Fitting a minibinder to holo-[acyl-carrier-protein] synthase

How does a small protein grip a surface where greasy, hydroxyl-bearing and charged side chains lie close together? This site on holo-[acyl-carrier-protein] synthase from Inhella is built largely of β-strands that mix leucine and valine with serine, threonine and acidic residues. Burying hydrocarbon is generally favorable, but a polar group stripped of water needs a new partner.

Target sequence: MPEVVGLGTDLCEISRMAEALARHGDRFAEKVLGPQELVLFAARRARAPARGAAFLATRFAAKEALAKALGTGMRPPMGFQACELLPNEAGQPEWHWHGALAELMKMRGWRALVSVSDERTLASATVLLQKEN

Starting binder, 69 residues: MVFFPARDRLPRRARRPGNRRLPRRFERALERAIRRLLAAPDPAAQLRGFHRRYRRLVRELLEAVERAQ

Computed backbone of the complex, before any changes:
């Protein structure tokens, strides 16, 4: 059986992201989201501002949950720019690792599984970190 | 060592000063759900189910806080 390395959960109020965007503009989104995530964010926000805020909240929660599963917090090799959570062809979220975090995951033989959801007020995420065979 | 940081940033309305019964009940229920997940033969296969239960526990906490006001 694959060994569990860590588990993390997080919640993010969608209004918190809406308020941060209103206060700090797109610079806030650019700190949380990587380049490909920003394309998705822009598309969601073009449909409705609330969809942009919800998308941002899901990624914030997912990356915080990953940081908890890793045990590092948002400190190197983990950080908001260390990874992106992008839909695969089936529309399911998959992690894309960058920089030092990519090296860590490869060297340790780890994979991260994620479940994300949102509702009107809350985004939530659960990350399960496992060692591969 | 397996790392399980189960503490979450709860919504502000659930973290009222002086009322710790509801958050503690939530924390205990979440801990039980985590233990069940990790005891499963294949925790990866149970991840979506665990996440649905996590959301249910959060919803129940928030509803209980609302009723207490």
């Amino acid at each position: 059986m694959p060994e569990v390395v860590g588990l993390g959960t997080d919640l993010c109020e969608i209004s918190r992201m809406a308020e941060a965007l209103a206060r700090h503009g797109d610079r806030f989104a650019e700190k949380v989201l990587g380049p490909q995530e920003l394309v998705l964010f822009a598309a969601r926000r073009a449909r409705a501002p609330a969809r942009g805020a919800a998308f941002l909240a899901t990624r914030f929660a997912a990356k915080e949950a990953l940081a908890k599963a890793l045990g590092t917090g948002m400190r190197p090799p983990m950080g908001f720019q260390a990874c992106e959570l992008l839909p695969n062809e089936a529309g399911q979220p998959e992690w894309h690792w960058h920089g030092a975090l990519a090296e860590l995951m490869k060297m340790r033989g780890w994979r991260a599984l994620v479940s994300v959801s949102d509702e009107r007020t809350l985004a939530s995420a659960t990350v399960l970190l496992q060692k591969e065979n | 060592m397996v790392f399980f940081p189960a503490r979450d940033r709860l919504p502000r309305r659930a973290r009222r000063p002086g009322n710790r019964r509801l958050p503690r009940r939530f924390e205990r229920a979440l801990e039980r759900a985590i233990r069940r997940l990790l005891a499963a033969p294949d925790p990866a296969a149970q991840l979506r189910g665990f996440h649905r239960r996590y959301r249910r526990l959060v919803r129940e906490l928030l509803e209980a806080v609302e009723r207490a006001q």

Binding has not been measured, and every structure and effect here is a computational prediction. Each mutant is made from, and compared with, the best design so far, called the template. Residues belong to the binder unless marked as the target's.

What does R7E/Y54L do to the starting design? Loop residue Arg7 grazes target Lys68, while Tyr54 in helix 2 rests against target Thr9 and Leu11.

Prediction: The mutant is far inferior by the score. Glu7 has no stable contact, and Leu54 keeps target Thr9 but loses target Leu11. Leucine may be too small to replace the ring, though the charge reversal could also matter.

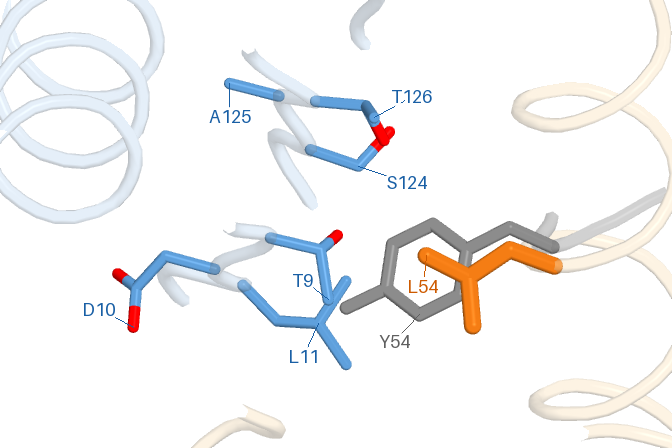
Y54L, with the old side chain in gray, the new in orange, and target residues including Thr9 and Leu11 in blue. Throughout, dashed lines are the polar contacts of just the one model drawn; the text counts only contacts that most of the models share.

How does R9Y/L62M fare? Loop residue Arg9 sits near the like charge of target Arg16, and Leu62 in helix 2 brushes target Leu122.

Prediction: The effect is about neutral, so the template stays. Tyr9 hydrogen-bonds to the backbone of target Leu7 and lies against target Thr9 and Lys68, while Met62 finds no lasting partner. Losses elsewhere, including Phe50's contact with target Thr9, may offset the gains.

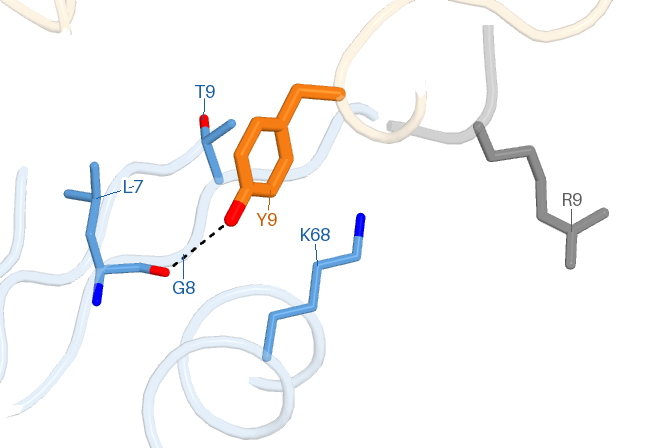
R9Y near target Leu7, Thr9 and Lys68, with the old binder overlaid on the new pose.

What follows from R9Q/L37D? Arg9 neighbors target Arg16, and Leu37 in helix 1 leans on target Leu7.

Prediction: The predicted effect is strongly negative, and the binder cannot be placed reliably. Since position 9 has already tolerated a replacement, the likelier cause is a carboxylate facing the target's leucine.

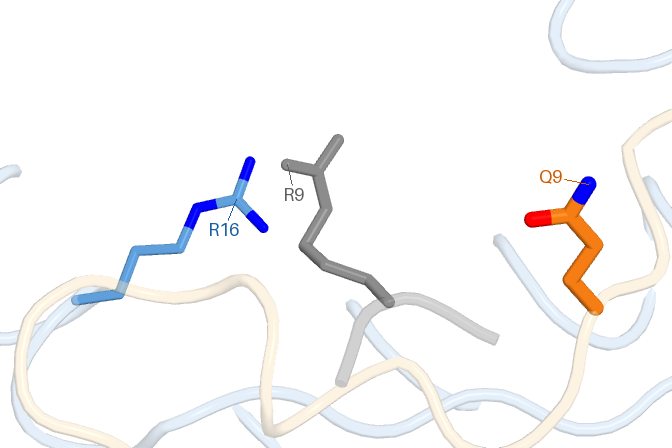
R9Q near target Arg16, overlaid on the template pose.

His51 in helix 2 covers target Ser115, Ser124, Ala125 and Thr126, hydrogen-bonding to target Ser124 and Thr126. Arg9 is near target Arg16, and loop residue Pro41 skims target Met1. What happens with R9Y/P41M/H51N?

Prediction: By the score it is much inferior, with no dependable binding geometry. R9Y was tolerated earlier, so suspicion falls on the shorter asparagine failing to reach histidine's partners, although P41M may contribute.

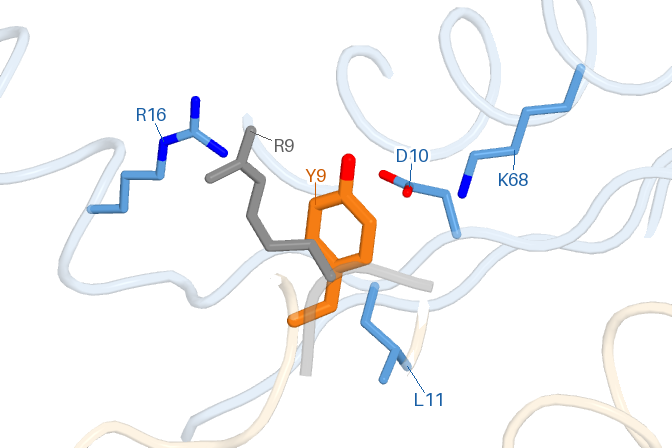
R9Y on the template pose, with target Asp10, Leu11, Arg16 and Lys68.

What about V2W/A44R/R59H? Val2 in the N-terminal strand lightly touches target Val4, Val5 and Gly6. In helix 2, Ala44 just reaches target Leu113, Leu128 and Gln130, and Arg59 grazes target Glu119.

Prediction: A large negative effect results, and the pose is uncertain. Such light original contacts do not explain the loss.

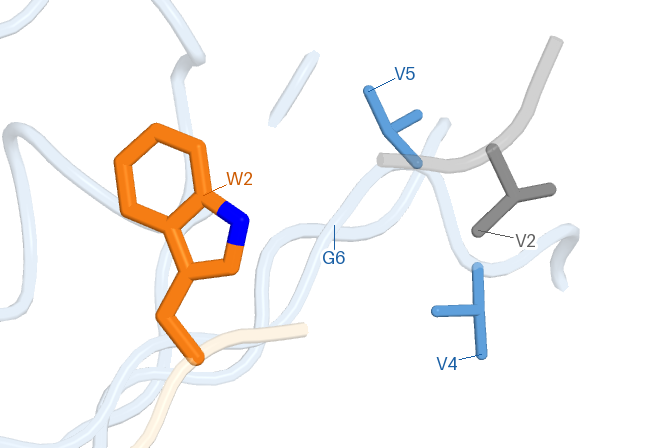
V2W on the template pose, beside target Val4, Val5 and Gly6.

How does D8N/R55K compare? Loop residue Asp8 hydrogen-bonds to target Thr9 and pairs with target Lys68, close to target Asp10. Arg55 in helix 2 lies on target Ser117, salt-bridges to target Glu119 and hydrogen-bonds to target Ser124.

Prediction: It is inferior by the score. Asn8 only brushes target Lys68, and Lys55 hydrogen-bonds to target Ser117. The lost salt bridges probably account for the decline: even lysine, which keeps the charge, does not keep arginine's pairing.

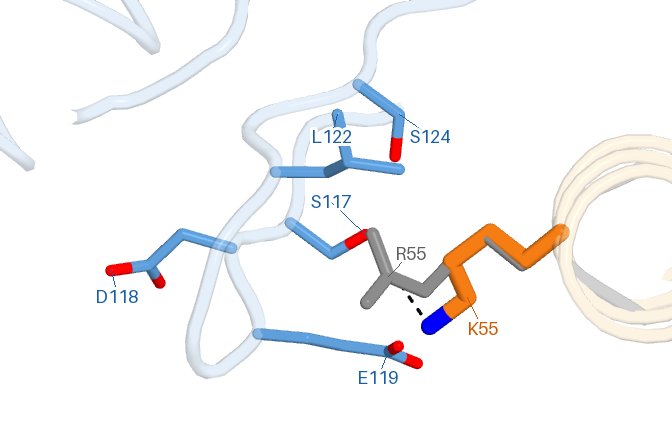
R55K among target Ser117, Glu119 and Ser124.

What does D8M/R55D do at the same positions, which pair with target Lys68 and Glu119 respectively?

Prediction: The predicted effect is sharply negative, leaving no trustworthy pose. Methionine cannot form a salt bridge, and Asp55 would plausibly repel target Glu119.

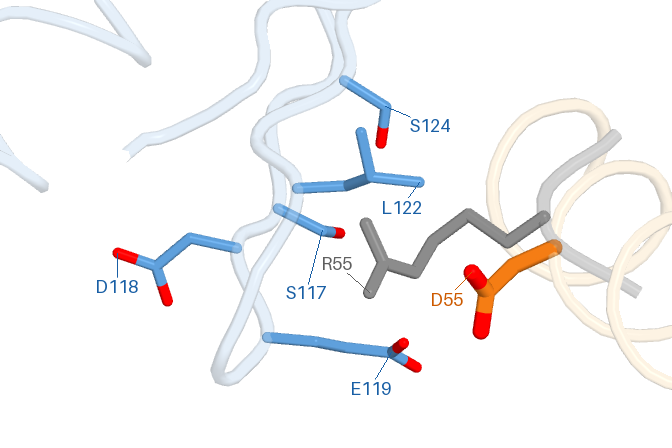
R55D on the template pose, near target Ser117, Asp118 and Glu119.

The loop at Arg12 makes a backbone hydrogen bond with target Glu13. In helix 2, Pro43 meets target Val4, and Leu47 nestles among target Leu113, Val114, Thr126 and Leu128. How does R12M/P43K/L47F fare?

Prediction: This mutant is far inferior by the score, and its placement is unresolved. Added charge or bulk at the nonpolar contacts could be responsible.

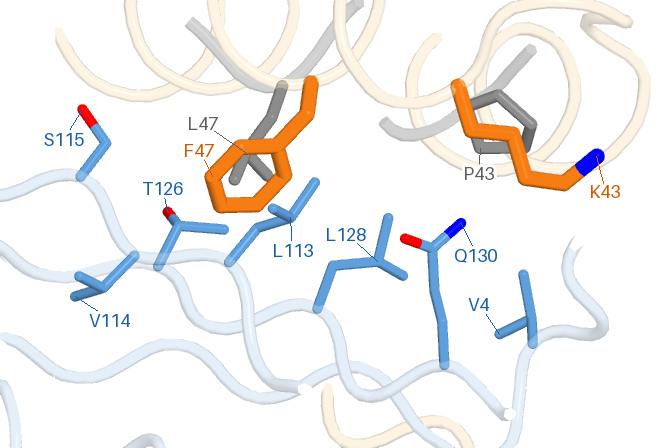
L47F and P43K, with target Val4, Leu113, Thr126 and Leu128.

What comes of M1P/F3G/Y54F? In the N-terminal strand, Met1 grazes target Val5 and Phe3 rests on target Gly71. Tyr54 covers target Thr9 and Leu11.

Prediction: The mutant is superior by the score and becomes the template. Pro1 pairs backbone to backbone with target Leu7 and touches target Gly71, while Gly3 pairs with the backbone of target Leu7 and Thr9. Phe54 keeps tyrosine's contacts and adds target Ser124. Strand pairing along the target's sheet is a plausible source of the gain, but no replacement can be credited alone.

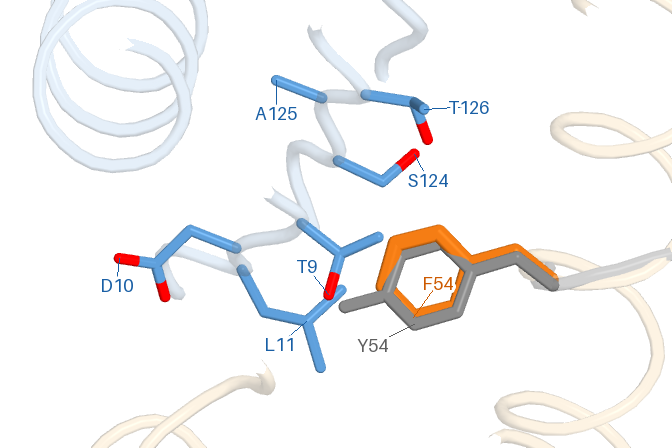
Y54F beside target Thr9, Leu11 and Ser124.

How does this template respond to L47F/V58M? Leu47 sits among target Leu113, Val114, Thr126 and Leu128, and Val58 in helix 2 touches target Leu11.

Prediction: The effect is strongly negative. Phe47 adds target Ser115 and Val127, and Met58 adds target Leu122, but the binder shifts and Arg9 loses the salt bridges it makes in this template to target Asp10 and Glu64. The larger side chains may push the helix out of position.

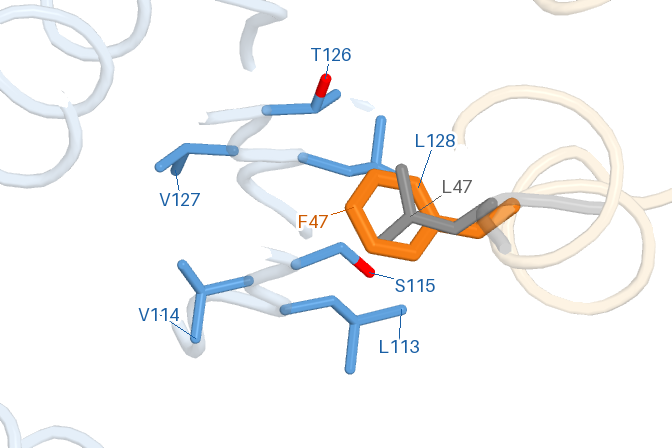
L47F among target Leu113, Ser115, Val127 and Leu128.

What does R9I/P41I/H51I do? Arg9 pairs with target Asp10 and Glu64 and touches target Leu11, Pro41 skims target Met1, and His51 now hydrogen-bonds to target Ser117, Ser124 and Thr126.

Prediction: It is much inferior by the score, and no reliable complex emerges. Isoleucine's side chain can make neither salt bridges nor hydrogen bonds, which probably leaves these polar partners unsatisfied.

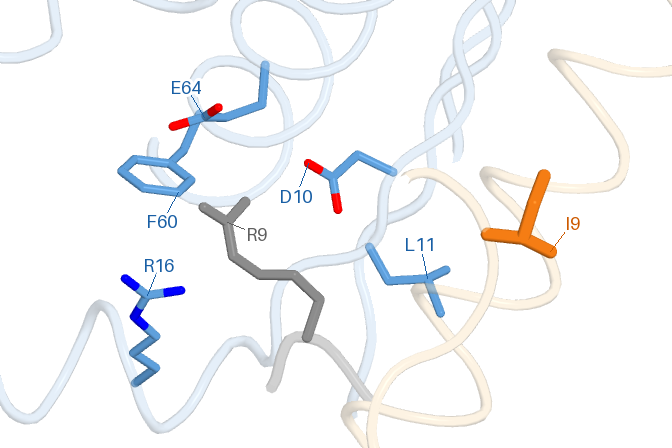
R9I on the template pose, near target Asp10, Arg16 and Glu64.

Gly3 pairs with target Leu7 and Thr9, loop residue Phe4 makes a backbone hydrogen bond to target Lys68, and Phe50 in helix 2 lies over target Thr9 and Thr126. What is the effect of G3T/F4Y/F50Q?

Prediction: Strongly negative, with the binder's position left in doubt. Threonine may crowd the paired strand, and glutamine gives up an aromatic surface; either could matter.

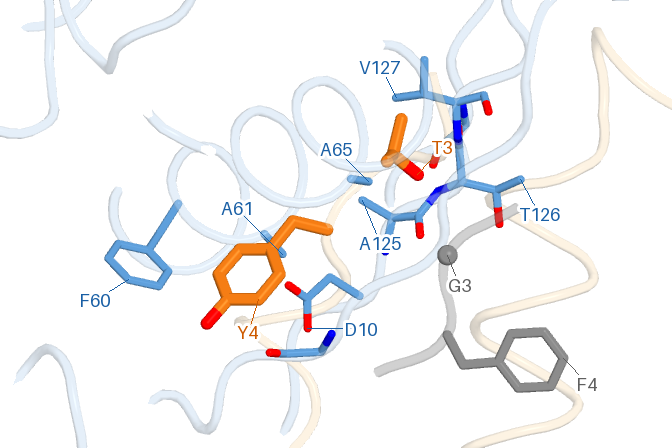
F4Y and G3T on the template pose, with target Asp10, Leu11, Phe60 and Thr126.

How about R35E/L47F? Arg35 in helix 1 has no persistent target contact, while Leu47 occupies the patch around target Leu113 and Leu128.

Prediction: By the score, the mutant is far inferior. Glu35 also stays free, and Phe47 reaches target Ser115 and Val127, but the pose moves and Gly3 unpairs from target Leu7. The ring's bulk is the likelier cause, though a longer-range charge effect is possible.

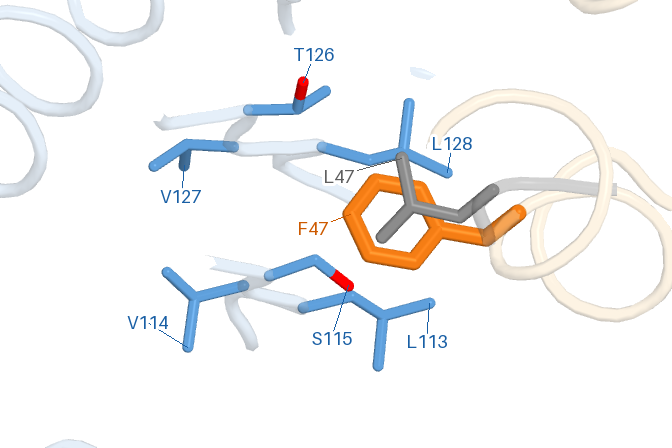
L47F with target Leu113, Ser115, Thr126 and Val127.

What results from A44W/R59Y? Ala44 lightly touches target Leu113, Leu128 and Gln130, and Arg59 now salt-bridges to target Glu119.

Prediction: The predicted effect is large and negative. Trp44 spreads over alanine's neighbors plus target Arg111 and Ala112. Tyr59 hydrogen-bonds to the backbone of target Glu119 and meets target Arg120 and Leu122. Losing the salt bridge, and His51's bond to target Ser117, may contribute, but the contacts offer no clear explanation.

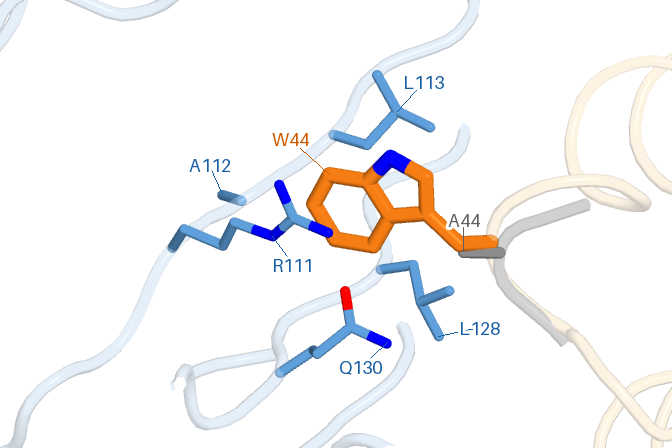
A44W beside target Arg111, Leu113, Leu128 and Gln130.

Where does R9Y/L47Y/H51K stand? Arg9 pairs with target Asp10 and Glu64, Leu47 lies against target Leu113 and Leu128, and His51 bonds to the target's serine and threonine cluster.

Prediction: It is far inferior to the template by the score. Tyr9 pairs with the backbone of target Thr9 and Tyr47 hydrogen-bonds to target Thr126, but Lys51 retains only target Ser115, and the binder moves. The new bonds apparently cannot make up for the lost salt bridges and histidine network.

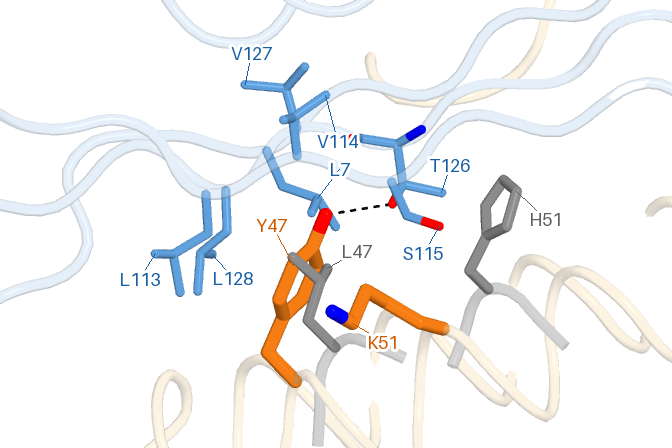
L47Y and H51K near target Leu113, Ser115 and Thr126.

What does F4L/G18R do? Phe4 bonds through its backbone to target Lys68, and loop residue Gly18 has no regular contact with the target.

Prediction: The predicted effect is positive, and this mutant becomes the template. Leu4 keeps the backbone bond, Arg18 makes no stable contact, and Arg15 gains a salt bridge to target Glu13. The benefit may be indirect, through the loop's shape, and could stem from either replacement.

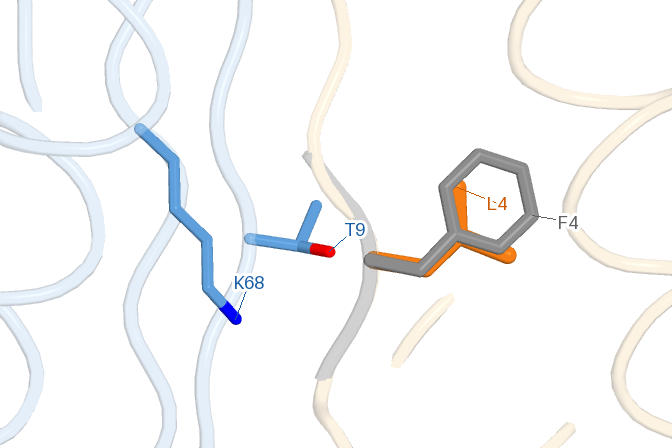
F4L beside target Thr9 and Lys68.

Loop residue Pro5 lies across target Thr9, Asp10 and Leu11, Leu47 meets target Leu113 and Leu128, and Val58 touches target Leu11. How does P5V/L47F/V58M fare?

Prediction: The score marks it as much inferior. Val5 merely brushes target Leu7, Phe47 adds target Ser115, and Met58 stays on target Leu11. Arg9 stops packing against target Asp10 and Leu11, suggesting a loosened loop alongside any crowding at position 47.

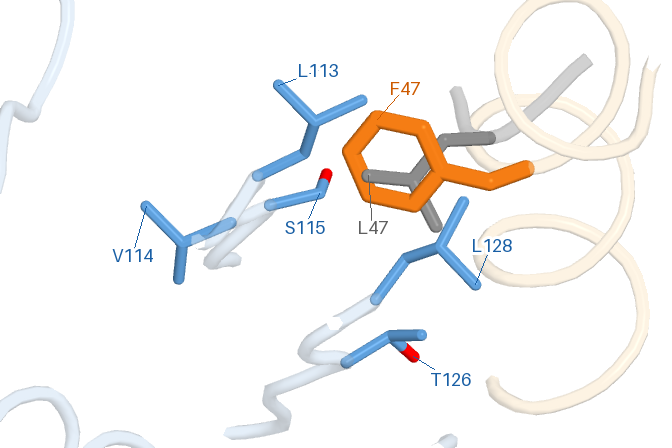
L47F among target Leu113, Val114, Ser115 and Leu128.

What if L47F/V58M is made with Pro5 retained? Leu47 again starts among target Leu113 and Leu128, and Val58 on target Leu11.

Prediction: The effect remains strongly negative, so this pair does harm without P5V. Phe47 gains target Ser115 and Val127 and Met58 keeps target Leu11, but the binder shifts, and Pro1 and Gly3 unpair from target Leu7. Bulk on the helix seems to disturb the strand.

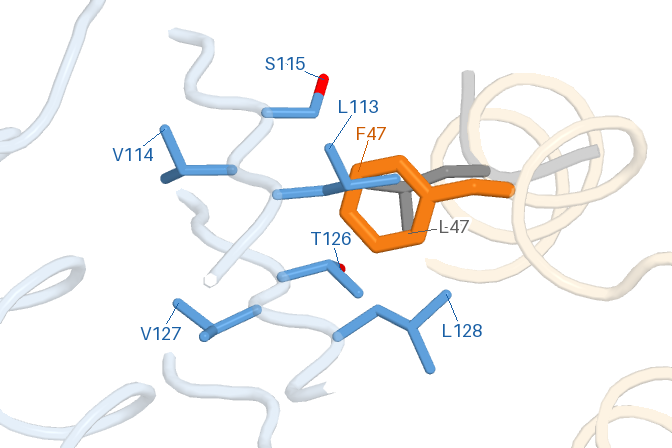
L47F with target Ser115, Thr126, Val127 and Leu128.

What happens with A6P/L47F/V58M? Loop residue Ala6 grazes target Lys68, while Leu47 and Val58 begin on the same target leucines.

Prediction: This mutant is far inferior by the score. Pro6 has no lasting contact, Phe47 and Met58 sit as in the previous mutant, and the shifted binder again loses its pairing with target Leu7. Proline apparently does not offset the bulkier pair.

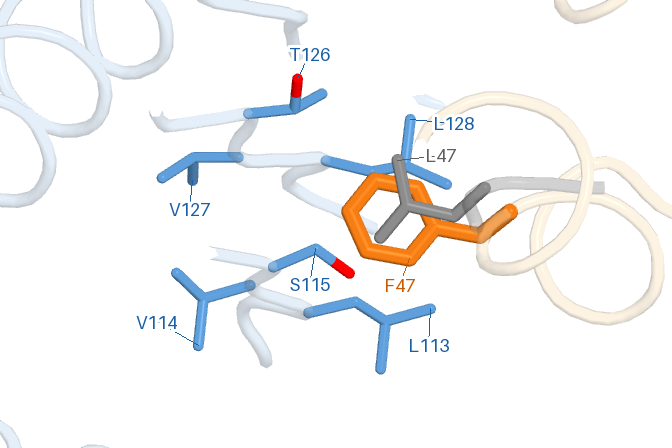
L47F near target Leu113, Val114, Thr126 and Val127.

The best design overall carries M1P/F3G/Y54F and F4L/G18R. It is superior to the start by the score, and its interface is predicted with confidence.

Final sequence: PVGLPARDRLPRRARRPRNRRLPRRFERALERAIRRLLAAPDPAAQLRGFHRRFRRLVRELLEAVERAQ

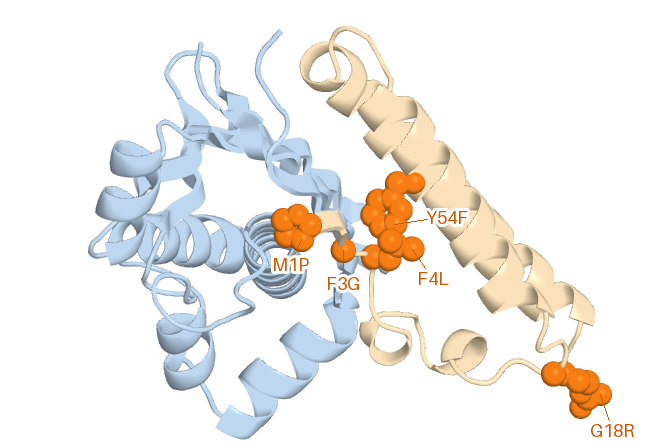
The final complex, with the target pale blue, the binder pale orange, and side chains that differ from the start as orange spheres.

The predictions favor a binder that pairs a short strand with target Leu7 and Thr9, here through Pro1 and Gly3, followed by Pro5 lying on the sheet. They favor nonpolar side chains over the target's hydrocarbon: Ile34 and Leu37 on target Leu7, Leu38 and Pro43 on target Val4, Leu47 against target Leu113 and Leu128, and Val58 on target Leu11, with aromatic rings at positions 50 and 54 over target Thr9. Polar groups get matched partners: His51 for the hydroxyl cluster, Arg9 for target Asp10 and Glu64, Arg15 for target Glu13, and Arg55 for target Glu119.

Because replacements come in groups, advice on single positions is an inference. The predictions disfavor an aromatic ring at binder position 47, acids at 37 or 55, and the loss of His51. They also disfavor extra bulk that wins local contacts at the expense of strand pairing or salt bridges.